The target is an SCP2 domain-containing protein from Actinomycetota, possibly just one domain of it. Its site is mostly helical, including T42, V43, F45, M46, R47, T56, F60, L63 and S64, with G48 in a loop and I52 in a strand, is given in the numbering of the sequence below.

Target sequence: MNDTRTIQFRVVMAKNDERVDGPDDADTVATIAKADAAMDPTVAFMRGKLKITGPTGPLFDALSSGRAAEVIARLLAG

Starting nanobody: QVQLVESGGGLVQAGGSLRLSCAASGSSLPPEASGWYRQAPGKQRELVAAILLDTYIVYADSVKGRFTLSRDNAKNTVYLQMNSLKPEDTAVYYCNVFIGGFYWGQGTQVTVSS

Predicted starting complex, target first:
């Protein structure tokens, strides 16, 4: 394993209501609105709905491994 | 500023092939992600294929096995090889790339006649 960078996911459920997975000091933060969160996250990213700050590597690893879909679905469900 | 130029569209008979190109200029860095989309008259634009870095490629179900996405980082160009074309593939095809943000091309027409 040579990816030590961290990622935080956020699902924005409403104004001032975000569900969060991952450290607050993550290298990458990926954010998606509730309305888009059921979409395939790779499609969501490519359409600009899954928004990113920081390096892309941690997100792309999470997309290809299926972890991004798992985390976003869990946050959406509660 | 980053500019995208799509090429390779045109008129082709059903069963034929076309290769679309999307060349990025105005950036010294290669795109981290690239995608192809299509929009037929009266329909919404849909993602056809995307590549993230060099290793993760996704395709729409309707094109799997017929279309192949590839990239040439030395030329900052992504390609969409479209084989076994059907009239239903008729659309304007657009590309985008991610380089710190998304950039879009202006589109190239693909028309597949029976």
């Amino acid at each position: 394993m040579n990816d030590t960078r961290t990622i935080q996911f956020r699902v924005v459920m409403a104004k001032n209501d975000e569900r969060v997975d991952g450290p607050d000091d993550a290298d990458t933060v990926a954010t998606i609105a509730k309305a888009d969160a059921a979409m395939d996250p790779t499609v969501a990213f490519m359409r600009g709905k899954l928004k990113i700050t920081g390096p892309t590597g941690p997100l792309f690893d999470a997309l290809s491994s299926g972890r991004a879909a798992e985390v976003i679905a869990r946050l959406l469900a509660g | 500023q980053v500019q995208l130029v799509e090429s390779g569209g045109g008129l082709v008979q059903a069963g034929g092939s076309l290769r679309l190109s999307c060349a990025a200029s105005g950036s010294s860095l290669p795109p981290e992600a690239s995608g192809w989309y299509r929009q037929a008259p009266g329909k919404q634009r849909e993602l056809v294929a995307a590549i993230l870095l060099d290793t993760y490629i996704v395709y729409a179900d309707s094109v799997k096995g017929r279309f192949t996405l590839s990239r040439d980082n030395a030329k900052n160009t992504v390609y969409l090889q479209m084989n076994s074309l059907k009239p239903e593939d008729t659309a304007v095809y657009y590309c985008n790339v991610f380089i710190g943000g998304f950039y879009w091309g202006q589109g190239t027409q693909v028309t597949v006649s029976s």

Numbering is sequential along each chain, not by an antibody scheme, and every edit is to the binder. Nothing was assayed: all structures and binding effects come from a model. The parent is the best design so far.

## G101E

G101, in CDR3, makes no lasting contact with the target. Does G101E make this binder stickier?

No, it is predicted to be about equally sticky. Glutamate also stays clear of the target, which probably explains the indifference. The parent stays.

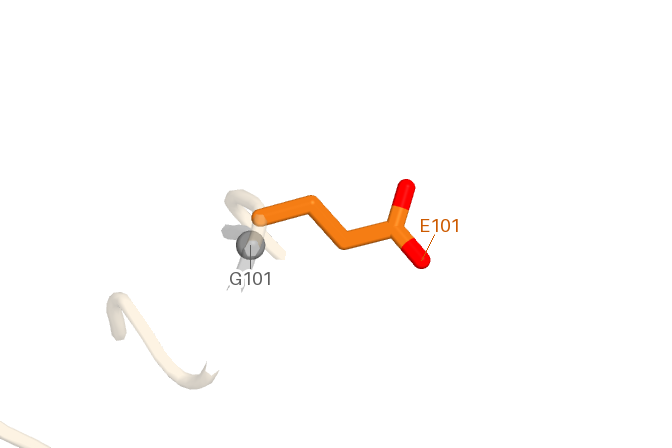
G101E, with the old residue gray and the new orange; target residues, blue in these close-ups, are too distant to appear. These views use one predicted model apiece and draw its polar contacts as dashes; the text counts only contacts that most of the models share.

## G35T, L52V, F102L

G35 in CDR1 grazes target M46, L52 in CDR2 meets target T42 and F60, and F102 in CDR3 covers target F45, M46 and G48. How do G35T, L52V and F102L affect the favourability of binding?

Predicted favourability drops sharply, and no reliable pose emerges. Shrinking two hydrophobic side chains may leave gaps, but blame cannot be assigned.

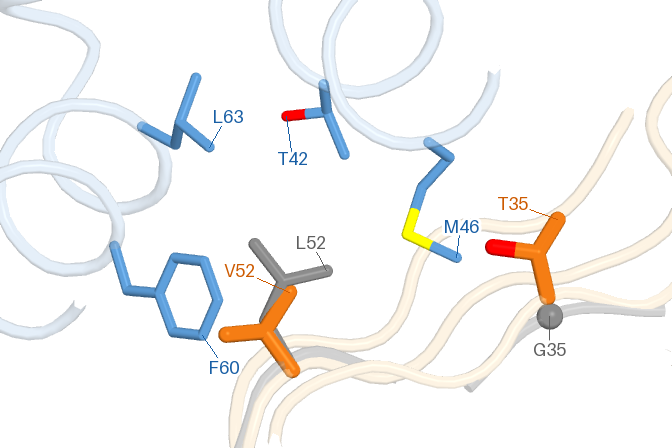
L52V and G35T overlaid on the parent's pose, near target T42, M46, F60 and L63.

## L52F

L52 rests against target T42 and F60. Does L52F damage the interface?

Yes, predicted binding suffers badly. The ring additionally reaches target F45 and M46, while binder Y56 loses target T42. Its bulk may disturb the neighbouring fit despite the added contacts.

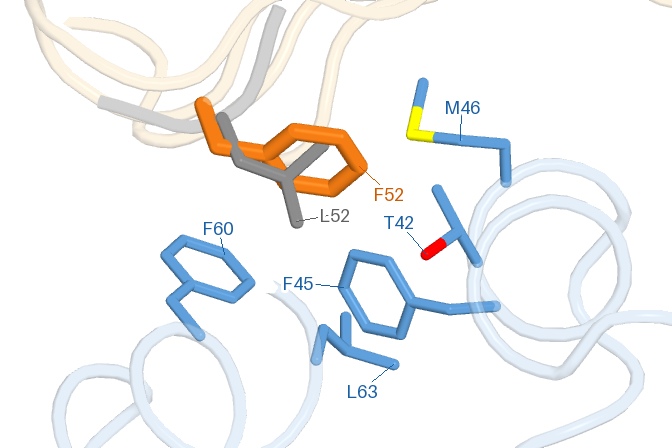
L52F among target T42, F45, M46, F60 and L63.

## F102K

F102 lies over target F45, M46 and G48. What is the expected outcome of F102K?

Probably much diminished binding, with no trustworthy pose. A charged, flexible lysine is likely a poor substitute for a ring on this greasy patch, especially near positive target R47.

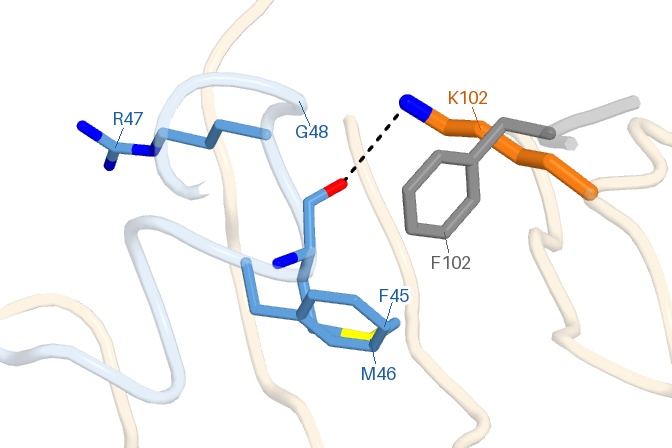
F102K beside target F45, M46, R47 and G48.

## L52P, N96Q, F102P

L52 and F102 cover the hydrophobic patches just described, and N96 in CDR3 hydrogen-bonds to the target M46 backbone. Do L52P, N96Q and F102P enhance affinity?

No, predicted affinity is greatly diminished. The pose shifts: P52 meets target F45 and M46, Q96 only brushes target M46, and P102 skims target R47. Binder E32 loses target T56, and binder L53 loses target F60. The prolines may distort the backbone, though no edit is isolated.

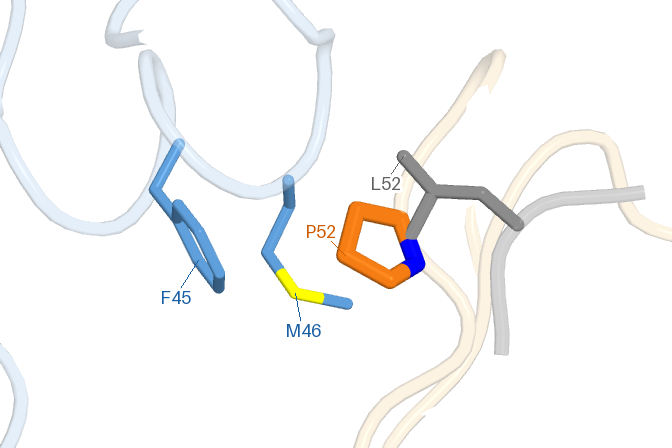
L52P near target F45 and M46, with the parent overlaid on the new pose.

## L53Y, Y56V, V58P

In CDR2, L53 touches target F60, Y56 spans target T42, L63 and S64, and V58 meets target T42. Are L53Y, Y56V and V58P a gain or a loss?

Seemingly a wash in the model. V56 and P58 disengage, but Y53 keeps target F60 and hydrogen-bonds to target T56 and the G57 backbone, while binder Y59 reaches target T42 and V43. Gains may offset losses. The parent stays.

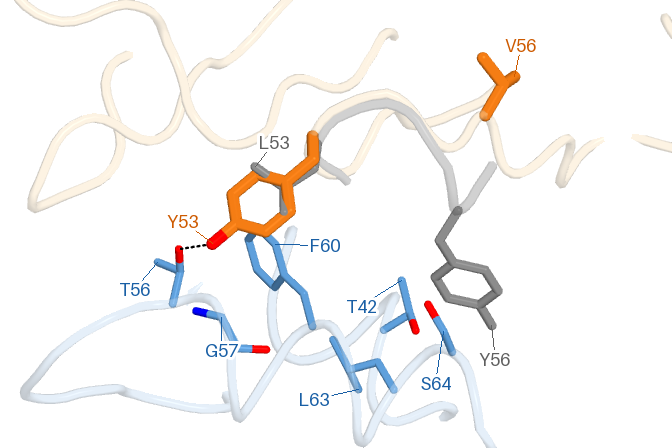
L53Y and Y56V with target T42, T56, G57, F60, L63 and S64.

## S34N, N96M, F98Y

S34 in CDR1 grazes target M46, N96 bonds to that residue's backbone, and F98 in CDR3 contacts target F45, I52 and T56. Do S34N, N96M and F98Y make the binder stickier?

No, it is predicted to be far less sticky, and its placement is uncertain. Methionine cannot replace asparagine's hydrogen bond, which is one possible cause.

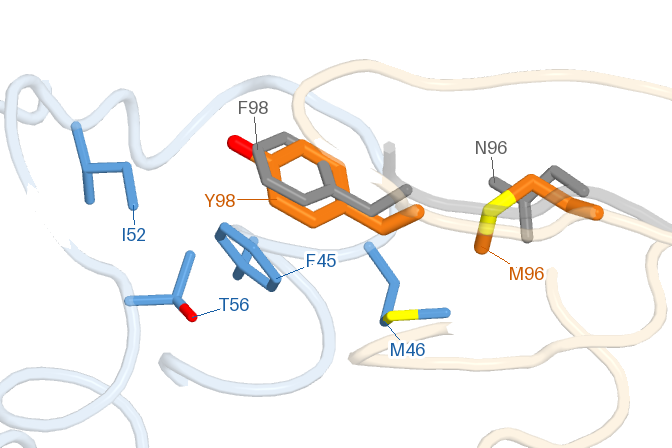
F98Y and N96M near target F45, M46, I52 and T56.

## L53S, D54N, G101E

L53 leans on target F60, while D54 and G101 have no regular partner. How do L53S, D54N and G101E affect favourability?

Predicted favourability goes up, and this design becomes the parent. None of the new residues holds a contact, but binder L52 gains target M46, and binder Y56 hydrogen-bonds to target T42. Since G101E alone was neutral, the CDR2 pair may help the loop settle.

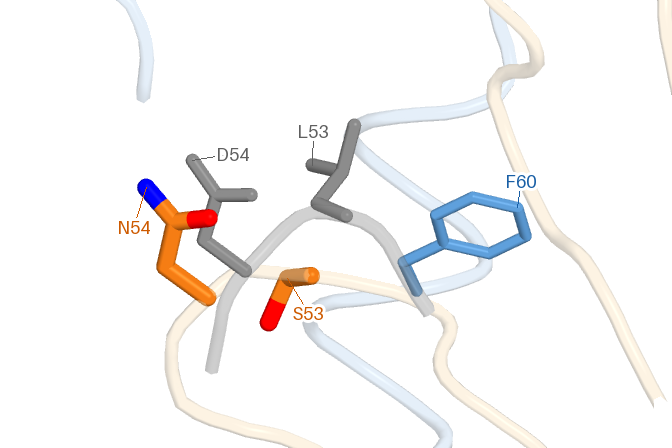
L53S and D54N near target F60.

## P31I

P31, in CDR1, sits clear of the target. Does P31I damage the interface?

No, predicted binding holds. Isoleucine finds no partner either, so its greasy surface apparently adds nothing. The edit is not kept.

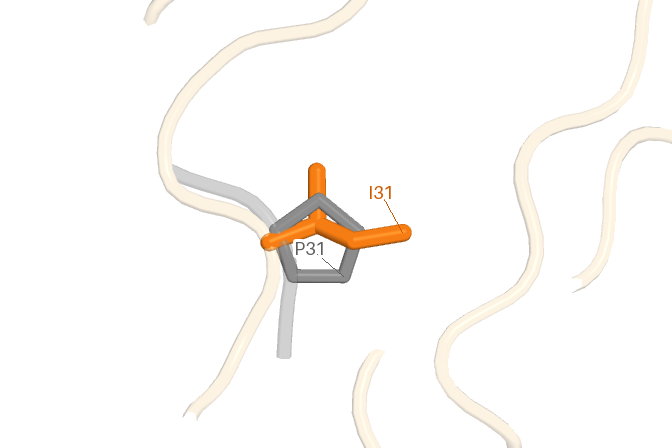
P31I, with no target residue near enough to show.

## E32M, A50W, Y56Q

E32 in CDR1 hydrogen-bonds to target T56, and A50 in CDR2 touches target M46. Y56 bonds to target T42 and touches target L63 and S64. What is expected from E32M, A50W and Y56Q?

Probably far weaker binding, without a dependable pose. Tryptophan may not fit alanine's space, and methionine forfeits a hydrogen bond, but these effects cannot be separated.

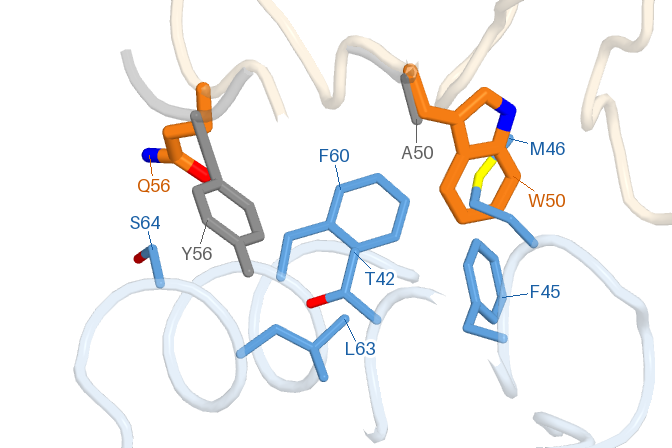
Y56Q and A50W overlaid on the parent's pose, near target T42, F45, M46, F60, L63 and S64.

## E32L, L52V, F98I

E32 bonds to target T56, L52 contacts target T42, F45, M46 and F60, and F98 meets target F45, I52 and T56. Do E32L, L52V and F98I enhance affinity?

No, modelled affinity falls steeply. The binder docks differently, with L32 against target T42 and L63, V52 against target T42, and I98 against target F60. Changing several anchors together probably undoes the original fit.

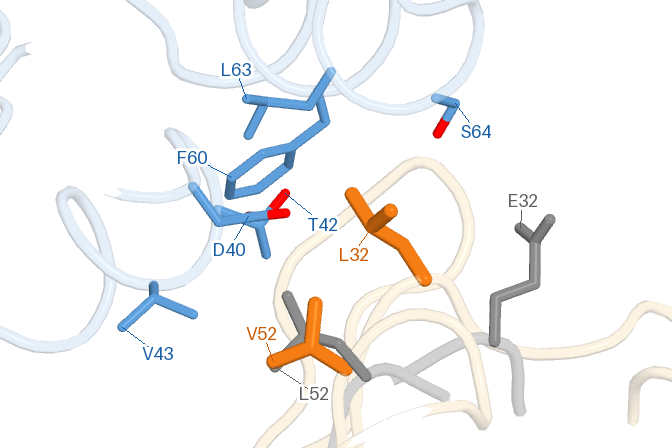
L52V and E32L near target T42, F60 and L63, with the parent overlaid on the new pose.

## Y56P

Y56 bonds to target T42 and rests against target L63 and S64. Is Y56P a gain or a loss?

Seemingly a loss in predicted binding. Proline only skims target S64, and binder A33 loses target F60. Valine was tolerated here when other contacts appeared, so the cause may be uncompensated contact loss or proline's rigid backbone.

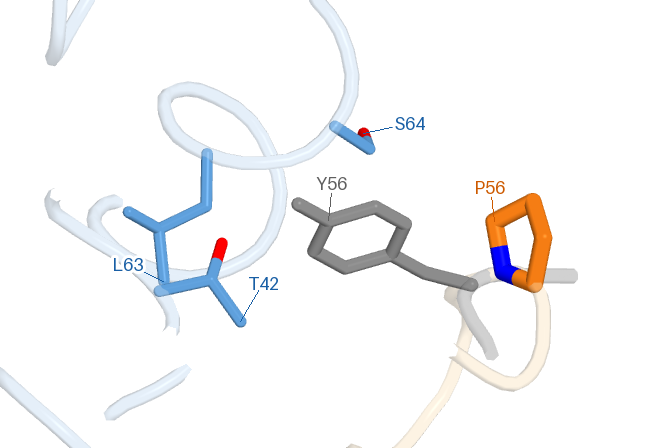
Y56P beside target T42, L63 and S64.

## T55D

T55, in CDR2, has no lasting target partner. Does T55D make the binder stickier?

Yes, it is predicted to be stickier, and becomes the parent. D55 stays clear of the target, but binder N54 now hydrogen-bonds to the target F60 backbone. Binder E32 gains target F60 as binder A33 loses it, and binder L52 trades target T42 and F45 for L63. Aspartate may act indirectly by reshaping the loop.

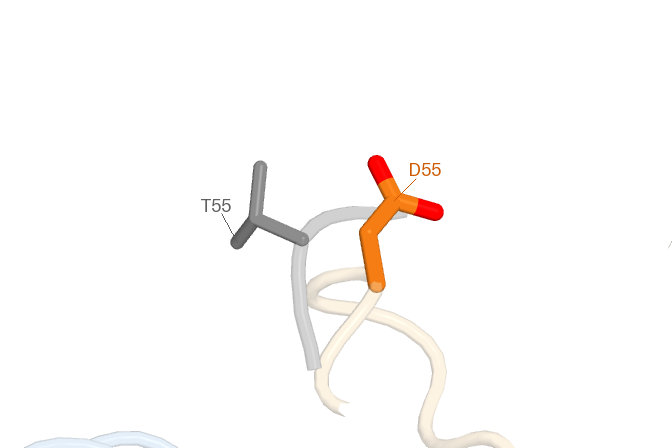
T55D, with no target residue within drawing range.

## S34A, S53Q, N96Y

In this parent, S34 and N96 only brush target M46, and S53 touches target F60. How do S34A, S53Q and N96Y affect favourability?

Computed favourability goes far down. A34 and Q53 keep similar contacts, and Y96 even presses against target M46 and bonds to its backbone. The contacts do not explain the drop.

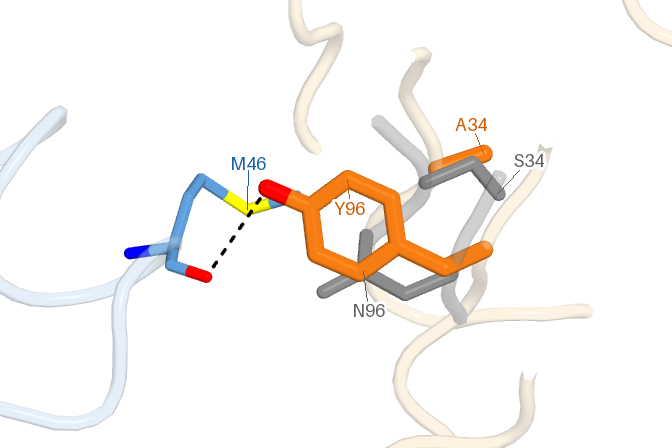
N96Y and S34A beside target M46.

## G35S, Y56R, F102L

G35 grazes target M46, Y56 meets target T42 and S64, and F102 covers target F45 and M46. Do G35S, Y56R and F102L damage the interface?

Yes, predicted binding suffers heavily, and no convincing pose remains. Losing two aromatic rings is a plausible cause, though the added side chain at 35 may contribute.

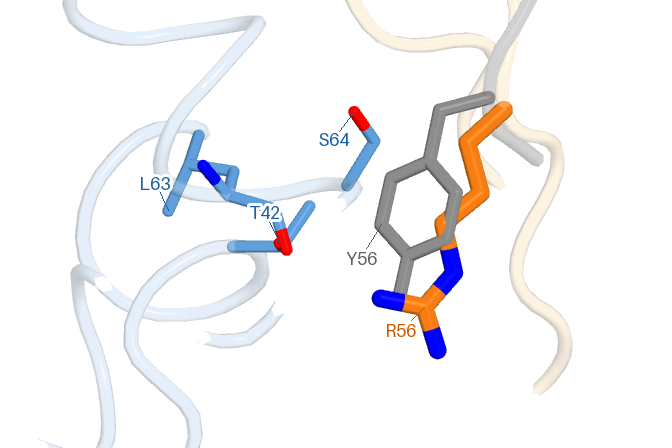
Y56R overlaid on the parent's pose, near target T42, L63 and S64.

## E32K, A33V, S53E

E32 bonds to target T56 and touches target F60, A33 meets target M46, and S53 touches target F60. What is expected from E32K, A33V and S53E?

Probably greatly diminished binding. K32 keeps its neighbours but loses the hydrogen bond, and V33 and E53 both touch target F60. Binder N54 loses its packing against target F60, and binder F98 loses target T56. The missing bond and crowding around target F60 may both matter.

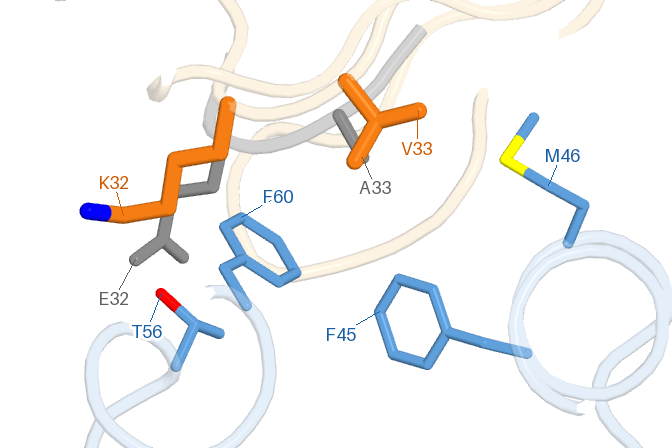
A33V and E32K with target F45, M46, T56 and F60.

## F98Y

F98 sits against target F45 and T56. Does F98Y enhance affinity?

No, predicted affinity is comparable, and the parent stays. Tyrosine keeps the same contacts, so the ring seems to do the work. This points to S34N or N96M in the earlier combined design, although its parent differed.

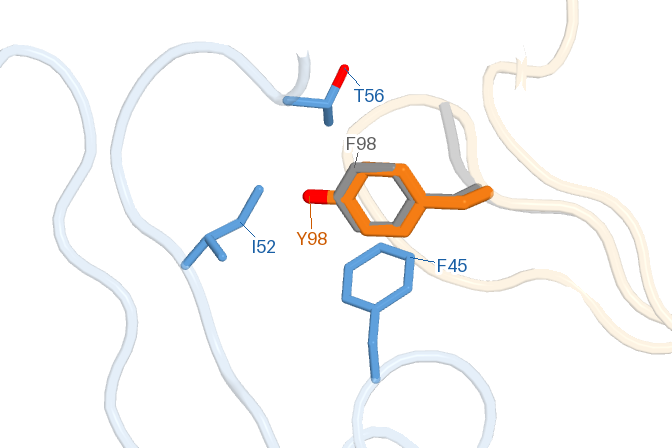
F98Y near target F45, I52 and T56.

## G35E, L52F, V58F

G35 grazes target M46, L52 contacts target F60 and L63, and V58 touches target T42. Are G35E, L52F and V58F a gain or a loss?

Seemingly a loss in the model. E35 meets target M46, F52 adds target T42, F45 and M46, and F58 adds target D40 and V43. However, binder Y37 loses its bond to the target M46 backbone, binder A50 and Y56 lose packing, and binder R45 bonds to target R47 while bringing like charges together. Bulk again seems to displace existing contacts.

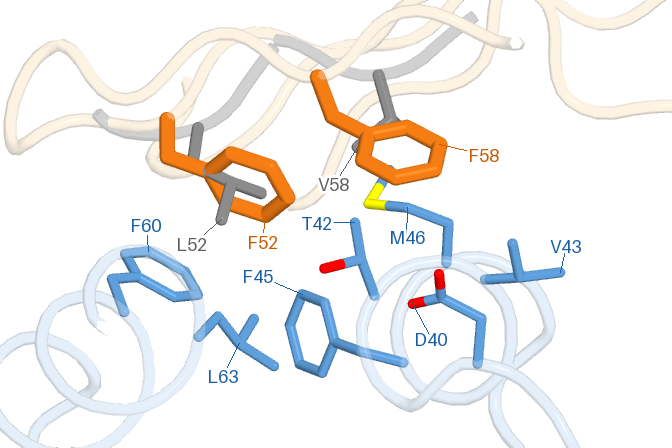
L52F and V58F among target D40, T42, V43, F45, M46, F60 and L63.

## What the predictions favor

The best design carries L53S, D54N, T55D and G101E. It is predicted to bind far better than the start, with a confidently modelled interface.

Final sequence: QVQLVESGGGLVQAGGSLRLSCAASGSSLPPEASGWYRQAPGKQRELVAAILSNDYIVYADSVKGRFTLSRDNAKNTVYLQMNSLKPEDTAVYYCNVFIGEFYWGQGTQVTVSS

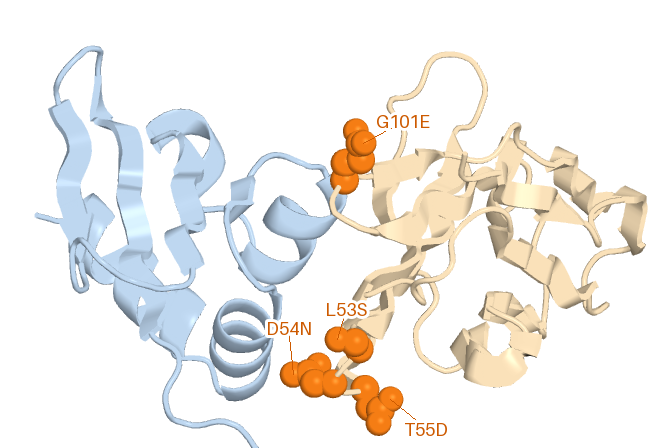
The final complex, with the target pale blue, the binder pale orange and the changed side chains as orange spheres.

The predictions favor hydrophobic cover for target F45 and M46: phenylalanine at binder 102, and phenylalanine or tyrosine at 98. Target M46 also meets the small binder residues A33 and A50, framework L47 and, through a backbone hydrogen bond, framework Y37.

Around target F60, they favor leucine at binder 52 and the small polar run S53, N54 and D55, with N54 bonding to the target F60 backbone and S64. Binder E32 supplies a hydrogen bond to target T56, while binder Y56 and V58 cover target T42.

On their own, phenylalanine at binder 52, proline at 56 and lysine at 102 are predicted to weaken binding and are best avoided. Changes at binder 32 to 35, 50 and 96 appear only in losing combinations, so they warrant caution rather than individual blame. Extra bulk and extra contacts do not reliably help here.